Q: The target is a cystatin domain-containing protein from a flowering plant: MARKSGSLVGGWKPIEDIKDPHVQELGEFAVSEHNKEAKKNLKFDQVVRGDTQVVSGLKYRLVVTAKDGSVKNEYEAIVWEKAWLGFKNLTSFKQL

The starting minibinder is: QSLRELQRERREAADEFDYNAGMILYKVKRGFTKEEAIRLEELSQRNAYLFGVIRELEAKIAAQ

Modelled complex:
Amino acid sequence: MARKSGSLVGGWKPIEDIKDPHVQELGEFAVSEHNKEAKKNLKFDQVVRGDTQVVSGLKYRLVVTAKDGSVKNEYEAIVWEKAWLGFKNLTSFKQL
Amino acid sequence: QSLRELQRERREAADEFDYNAGMILYKVKRGFTKEEAIRLEELSQRNAYLFGVIRELEAKIAAQ
């Protein structure tokens, strides 16, 4: 990494309260959107960790657990949100 | 433009960016009116612009 302290503009910051209802709702949204797009039937379990980034609206990088049949796996989801516009969009979803 | 001037400009842009980001995070958590929603979008667009400015300044500083 070429930059030092004081150059963290637009960086990812850990979510302090992962149990925040809005954070959990965004995790559930991510799984639901993935199911629609990929024609899957994952069952959202919880968000276990994540980060936020504030550059253009808010980006949430969430690690969620979800069941694929009887198996629980971890997935990384990136959700872009502008709550003041009622906008959210799943931009990335991948199994870890 | 001198290194000190570039560093000052970057610091000023970063300070504004951080202030706006803090306001956005605060209002998202606490709630906002319809009028505030308009302002939040303006701040969000301003910060997208400032991010680009900061990246350009960082590149110029690194080239010194």
């Amino acid at each position: 990494m070429a930059r030092k302290s004081g150059s963290l503009v637009g960086g990812w910051k850990p979510i302090e309260d992962i149990k925040d209802p809005h954070v959990q709702e965004l995790g559930e949204f991510a799984v639901s959107e993935h199911n629609k797009e990929a024609k899957k039937n994952l069952k959202f379990d919880q968000v276990v960790r994540g980060d936020t980034q504030v550059v253009s609206g808010l980006k949430y990088r969430l690690v969620v657990t979800a069941k694929d049949g009887s198996v629980k796996n971890e997935y990384e989801a990136i959700v872009w949100e502008k709550a003041w516009l009622g906008f959210k969009n799943l931009t990335s979803f991948k199994q870890l | 433009q001198s290194l000190r001037e570039l560093q000052r400009e970057r610091r000023e842009a970063a300070d504004e960016f951080d202030y706006n980001a803090g306001m956005i995070l605060y209002k998202v958590k606490r709630g906002f009116t319809k009028e505030e929603a308009i302002r939040l979008e303006e701040l969000s667009q301003r910060n997208a612009y400032l991010f680009g400015v900061i990246r350009e300044l960082e590149a110029k500083i690194a080239a010194q």

Where do they meet?

A: The structures and binding effects described here are all predicted rather than measured. Two binder helices lie across a largely hydrophobic site. At one end, target Trp84 nestles among binder Ile24, Val28, Phe32, Ala37 and Leu40, with target Lys82 offering a positive charge nearby. The target's Val54 to Leu58 turn forms the middle, and its Ser7 to Gly10 loop the other end.

Q: Does the binder bind better with Phe32 to Gly and Glu41 to Asn?

A: No, it is predicted to bind far worse. Phe32, in the loop between the helices, rests against target Ala83 and Trp84, while Glu41, on the second helix, forms a salt bridge with target Lys82 and a hydrogen bond to Trp84. The variant has no reliable placement, plausibly because both ring and charge are gone. The starting design remains the template on which mutations are made.

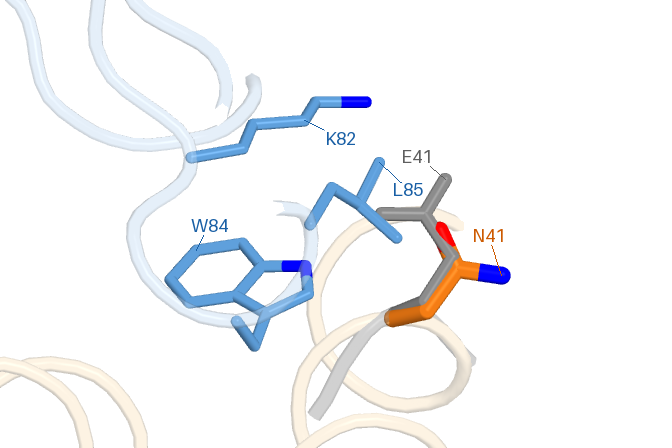
Glu41 to Asn is overlaid on the template's pose, with the old side chain gray, the new one orange and target Lys82, Trp84 and Leu85 blue. The close-ups each come from a single predicted structure, whose polar contacts are dashed; the text follows the consensus of the predictions, so the two can differ.

Q: What is the binding consequence of Ala21 to Phe with Phe51 to Tyr?

A: Greatly reduced predicted binding. Ala21, on the first helix, sits against target Val54, and Phe51, on the second, covers target Gly10 and Val55. Extra bulk or a hydroxyl may fit these nonpolar spots poorly, but there is no trustworthy structure to tell.

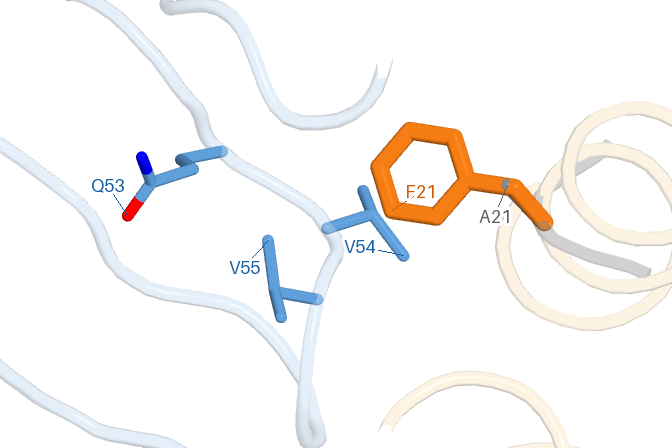
Ala21 to Phe is overlaid on the template's pose beside target Gln53, Val54 and Val55.

Q: Do Phe32 to Met and Asn47 to Tyr push affinity up or down?

A: Far down, by prediction, leaving the binding position uncertain. Asn47, on the second helix, only grazes target Val55. Tyrosine might crowd that spot, or methionine might support target Trp84 less well than a ring.

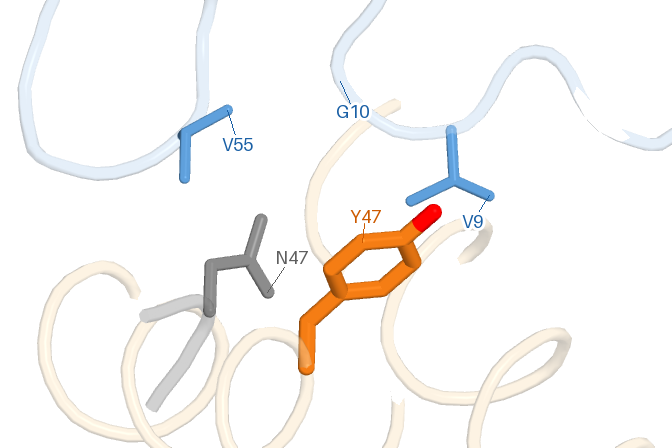
Asn47 to Tyr is overlaid on the template's pose near target Val9, Gly10 and Val55.

Q: What would you expect from Ala48 to Asp with Phe51 to Leu?

A: Expect roughly unchanged binding. On the second helix, Asp48 settles against target Ser56, which alanine only brushes. Leu51 gives up the ring's contacts with target Gly10 and Val55, and binder Phe17 also loses Val55. Gain and loss may cancel, and the template stays.

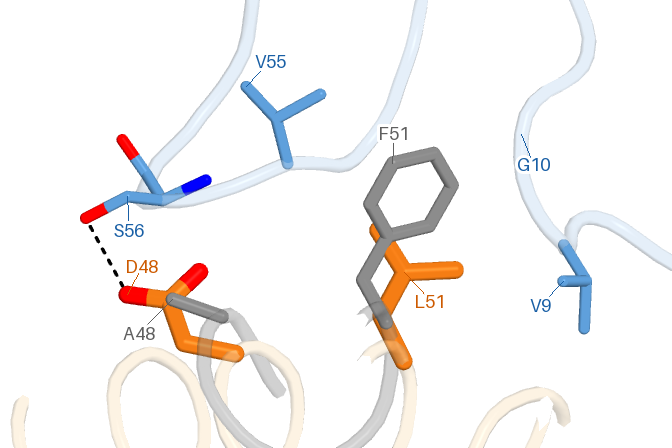
Phe51 to Leu and Ala48 to Asp appear with target Val9, Gly10, Val55 and Ser56.

Q: Is binding better with Phe17 to Gln and Ala21 to Ile?

A: No, far worse in the prediction, with no dependable arrangement. Phe17, on the first helix, covers target Val9, Gly10 and Val55. Polar glutamine probably suits that greasy patch badly, and isoleucine may crowd target Val54.

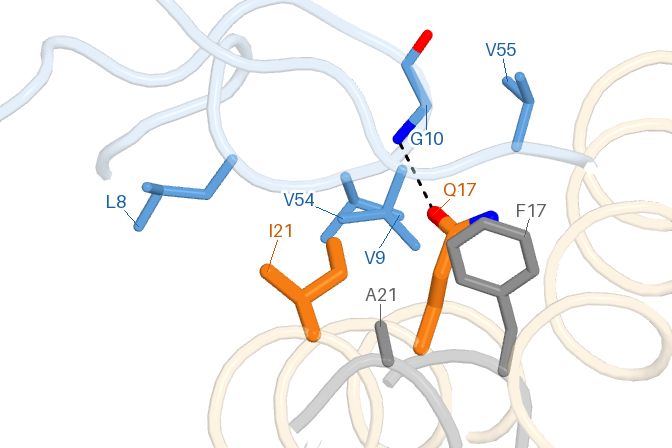
Phe17 to Gln and Ala21 to Ile appear with target Val9, Gly10, Val54 and Val55.

Q: How would you summarise Ala48 to Glu with Arg55 to Glu?

A: Enhanced predicted binding, and both mutations enter the template. Where alanine hardly reaches the target, Glu48 lies against target Ser56, hydrogen-bonds to it and forms a salt bridge with Lys82. Its extra length may explain why it makes links that aspartate does not. Binder position 55, further along the helix, merely loses a faint touch on target Val9, so Glu48 is the likelier contributor, though this step does not isolate it.

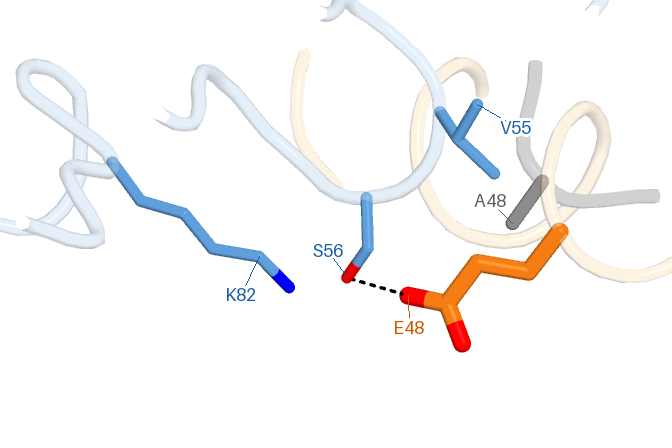
Ala48 to Glu appears with target Val55, Ser56 and Lys82.

Q: Which way do Ala14 to Phe and Phe17 to Thr move affinity?

A: Down, as computed. On the first helix, Phe14 gains contact with target Ser7 and Val9, but Thr17 keeps only Val9 from a patch that included Leu8 and Val55. Binder Glu48 also loses its salt bridge. The new ring apparently cannot replace the old one.

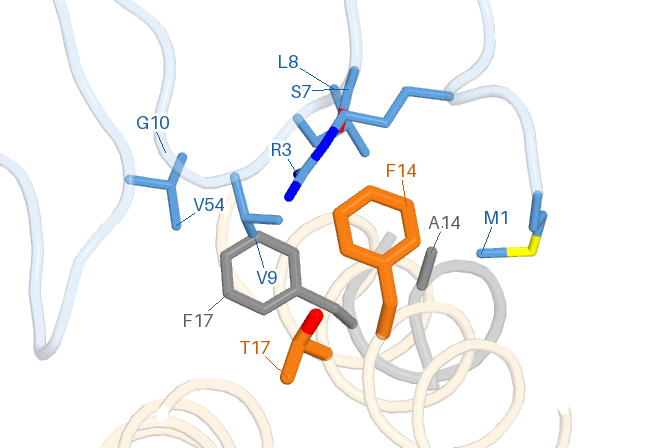
Phe17 to Thr and Ala14 to Phe appear with target Ser7, Leu8, Val9 and Gly10.

Q: What should I expect from Asp18 to Gln with Ala21 to Met?

A: Expect much weaker binding. Gln18, on the first helix, keeps aspartate's hydrogen bond to the backbone of target Leu8 but loses Ser7. Met21 still meets target Val54 but no longer Leu8. Binder Leu25 also leaves Val54 and the Glu48 salt bridge breaks, suggesting that the longer side chains shift the binder.

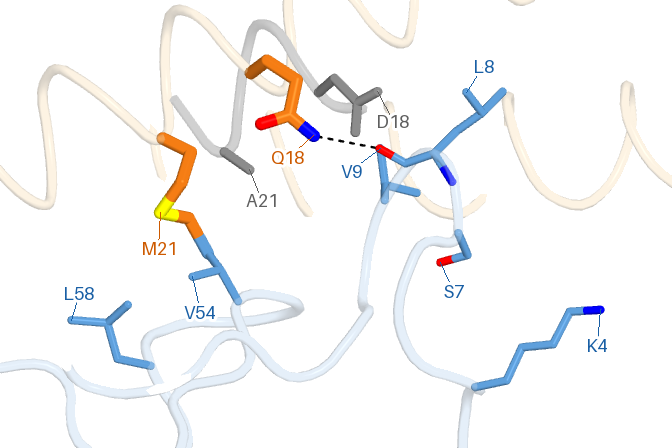
Asp18 to Gln and Ala21 to Met appear with target Ser7, Leu8, Val54 and Leu58.

Q: Does it bind better with Glu41 to Asp and Ser44 to Asp?

A: Yes, better by prediction, and both join the template. Asp41 gives up the salt bridge to target Lys82, but keeps the hydrogen bond to Trp84 and now nestles against it. One turn along, Asp44 takes over that bridge and adds contact with target Ser56, while retaining serine's contact with Trp84 and hydrogen bond to the Gly57 backbone. The short acids seem to divide the work well.

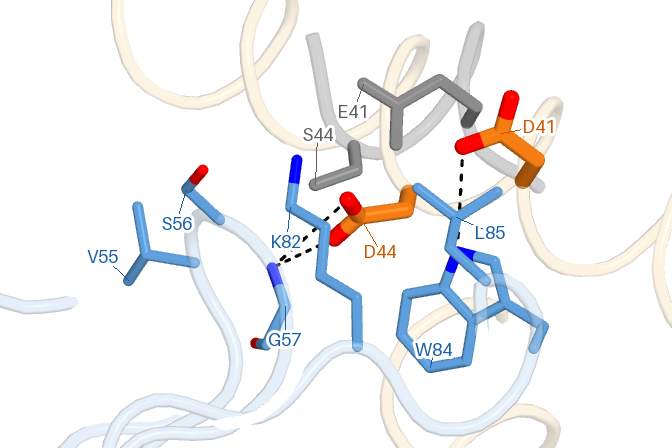
Ser44 to Asp and Glu41 to Asp appear with target Ser56, Gly57, Lys82 and Trp84.

Q: What follows from Phe32 to Tyr with Asp41 to Leu?

A: Sharply reduced binding is predicted, without a credible complex. Both original residues touch target Trp84. Leucine cannot supply aspartate's hydrogen bond, and tyrosine brings a hydroxyl to a nonpolar contact; either could be responsible.

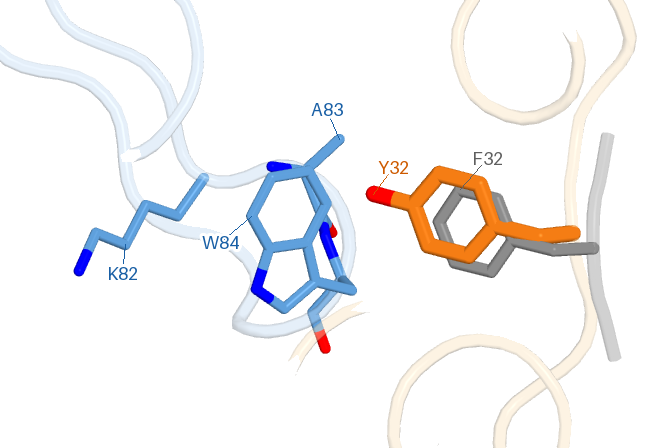
Phe32 to Tyr is overlaid on the template's pose beside target Lys82, Ala83 and Trp84.

Q: Does affinity rise or fall with Phe32 to Met and Phe51 to Ala?

A: Predicted affinity falls steeply. Met32 preserves the contacts with target Ala83 and Trp84, and binder Ile24 and Val28 even gain contacts, but Ala51 cannot reach target Val55. That points toward the missing bulk at binder position 51, without clearing methionine.

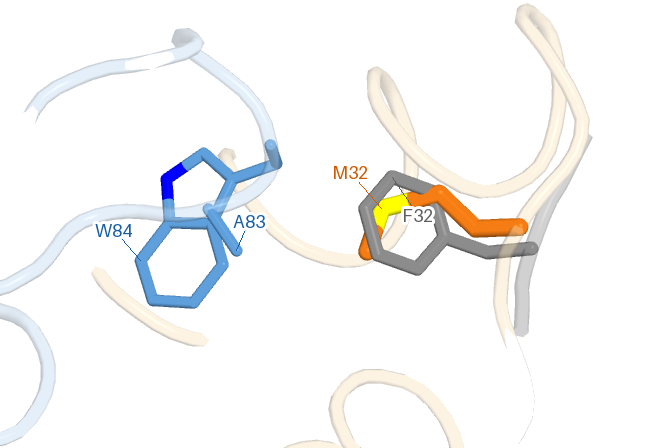
Phe32 to Met appears with target Ala83 and Trp84.

Q: What would you expect with Phe17 to Met and Lys29 to Tyr?

A: Expect about the same binding. Met17 holds target Val9 but loses Val55. Tyr29, late in the first helix, leans on target Asp20 and Val23, where lysine makes little contact. Other contacts come and go, perhaps balancing out, and neither mutation is kept.

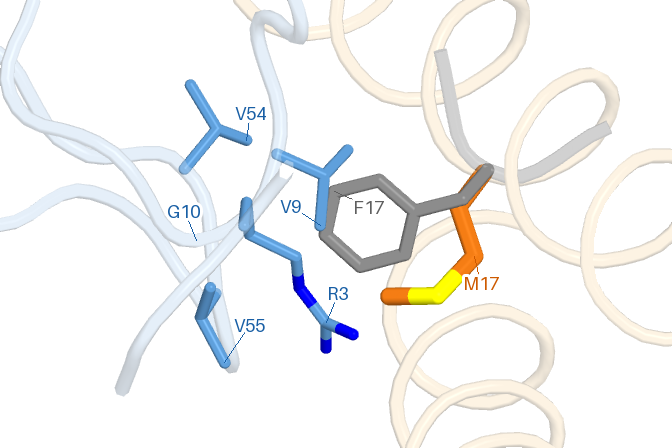
Phe17 to Met appears with target Val9, Gly10, Val54 and Val55.

Q: Is binding better with Ile54 to Val and Ile61 to Leu?

A: No, about the same, as modelled. Both lie late in the second helix. The smaller valine still reaches target Val9, and position 61 loses only a glancing touch on target Met1. The template is unchanged.

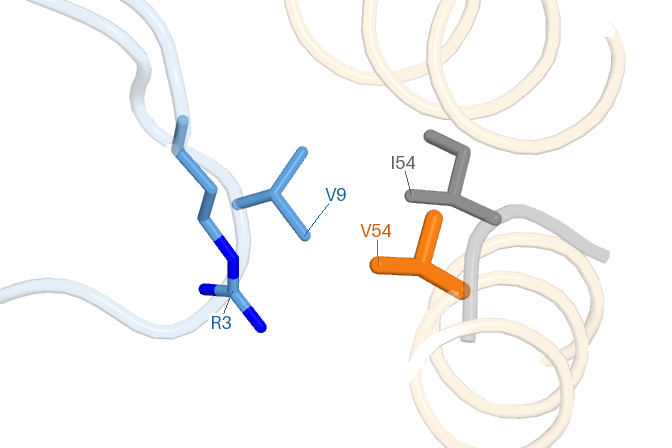
Ile54 to Val appears with target Arg3 and Val9.

Q: What is the consequence of Asp44 to Ser with Phe51 to Val?

A: Greatly reduced predicted binding, with no convincing placement. Serine cannot form aspartate's salt bridge to target Lys82, and valine may be too short to cover target Val55. Earlier templates manage with serine, but they have Glu41 to engage that lysine.

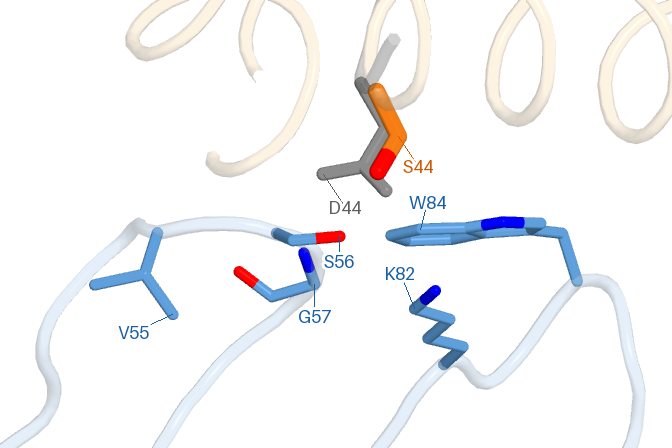
Asp44 to Ser appears with target Ser56, Gly57, Lys82 and Trp84.

Q: Do Arg10 to Tyr and Asp18 to Asn push affinity up or down?

A: Up, by prediction, and both enter the template. Beforehand, Arg10 on the first helix has no lasting contact, and Asp18 by now only skims target Val9. Tyr10 and Asn18 each hydrogen-bond to the backbone of target Leu8, and Tyr10 and binder Ala14 rest against that residue. Securing this loop seems to outweigh binder Ile24 and Leu25 losing target Val54, and Leu25 losing Leu58.

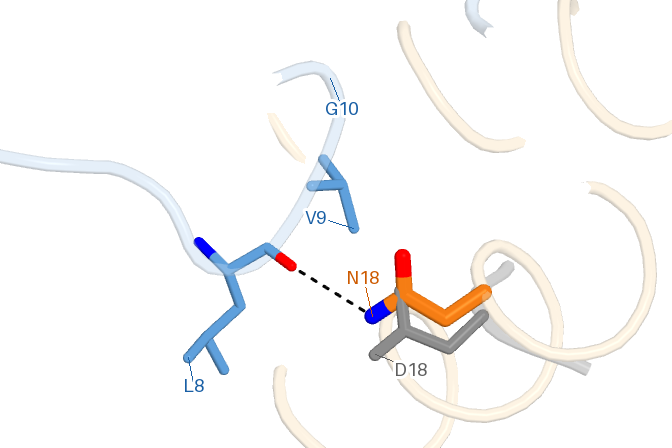
Asp18 to Asn appears with target Leu8, Val9 and Gly10.

Q: What would you expect from Leu50 to Ile with Phe51 to Glu?

A: Expect far weaker binding. Leu50, on the second helix, has no persistent target contact, whereas Phe51 lies against target Val9 and Val55. The variant cannot be placed reliably, probably because a charge between those valines is costly.

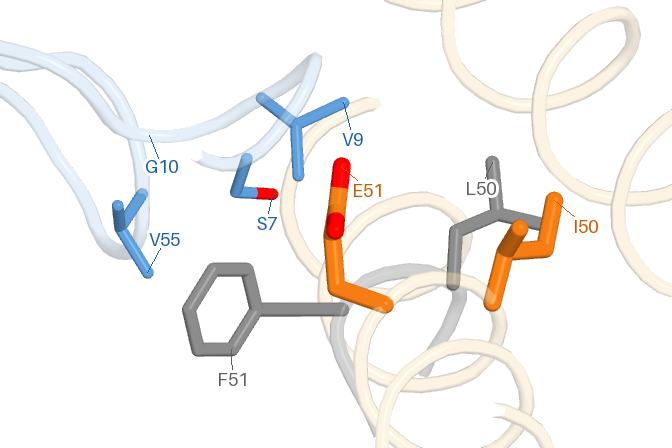
Phe51 to Glu and Leu50 to Ile are overlaid on the template's pose near target Ser7, Val9, Gly10 and Val55.

Q: Which design comes out best overall?

A: The one carrying Arg10 to Tyr, Asp18 to Asn, Glu41 to Asp, Ser44 to Asp, Ala48 to Glu and Arg55 to Glu. It is predicted to bind far better than the start, with a confidently modelled interface: QSLRELQREYREAADEFNYNAGMILYKVKRGFTKEEAIRLDELDQRNEYLFGVIEELEAKIAAQ

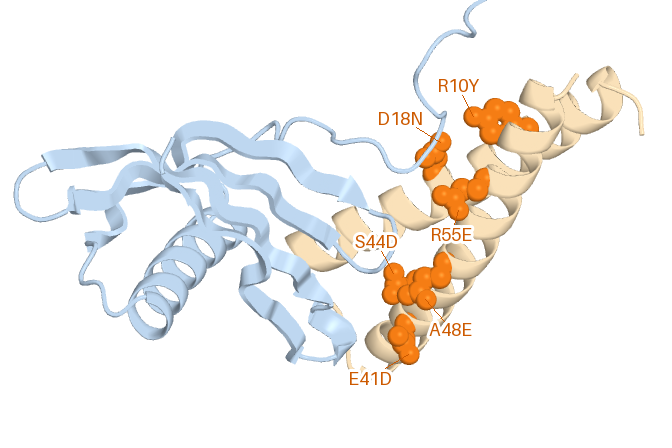
The final complex shows the target in pale blue and the binder in pale orange, with side chains that differ from the start as orange spheres.

Q: What does this target want from a binder?

A: The predictions favor a hydrophobic cradle for target Trp84, built from binder Ile24, Val28, Phe32, Ala37 and Leu40, with Asp41 supplying a hydrogen bond. They favor acids at binder positions 44 and 48, facing target Ser56 and Lys82. Binder positions 17 and 51 suit large nonpolar side chains over target Val9 and Val55: phenylalanine is retained, though Met17 and Leu51 seem tolerable. Binder Tyr10 and Asn18 add hydrogen bonds to the target's Leu8 backbone.

Because the mutations come in pairs, the warnings are inferences. The predictions argue against enlarging binder Ala21, replacing Phe32, removing the acids at 41 or 44, and putting small or polar side chains at 17 or 51.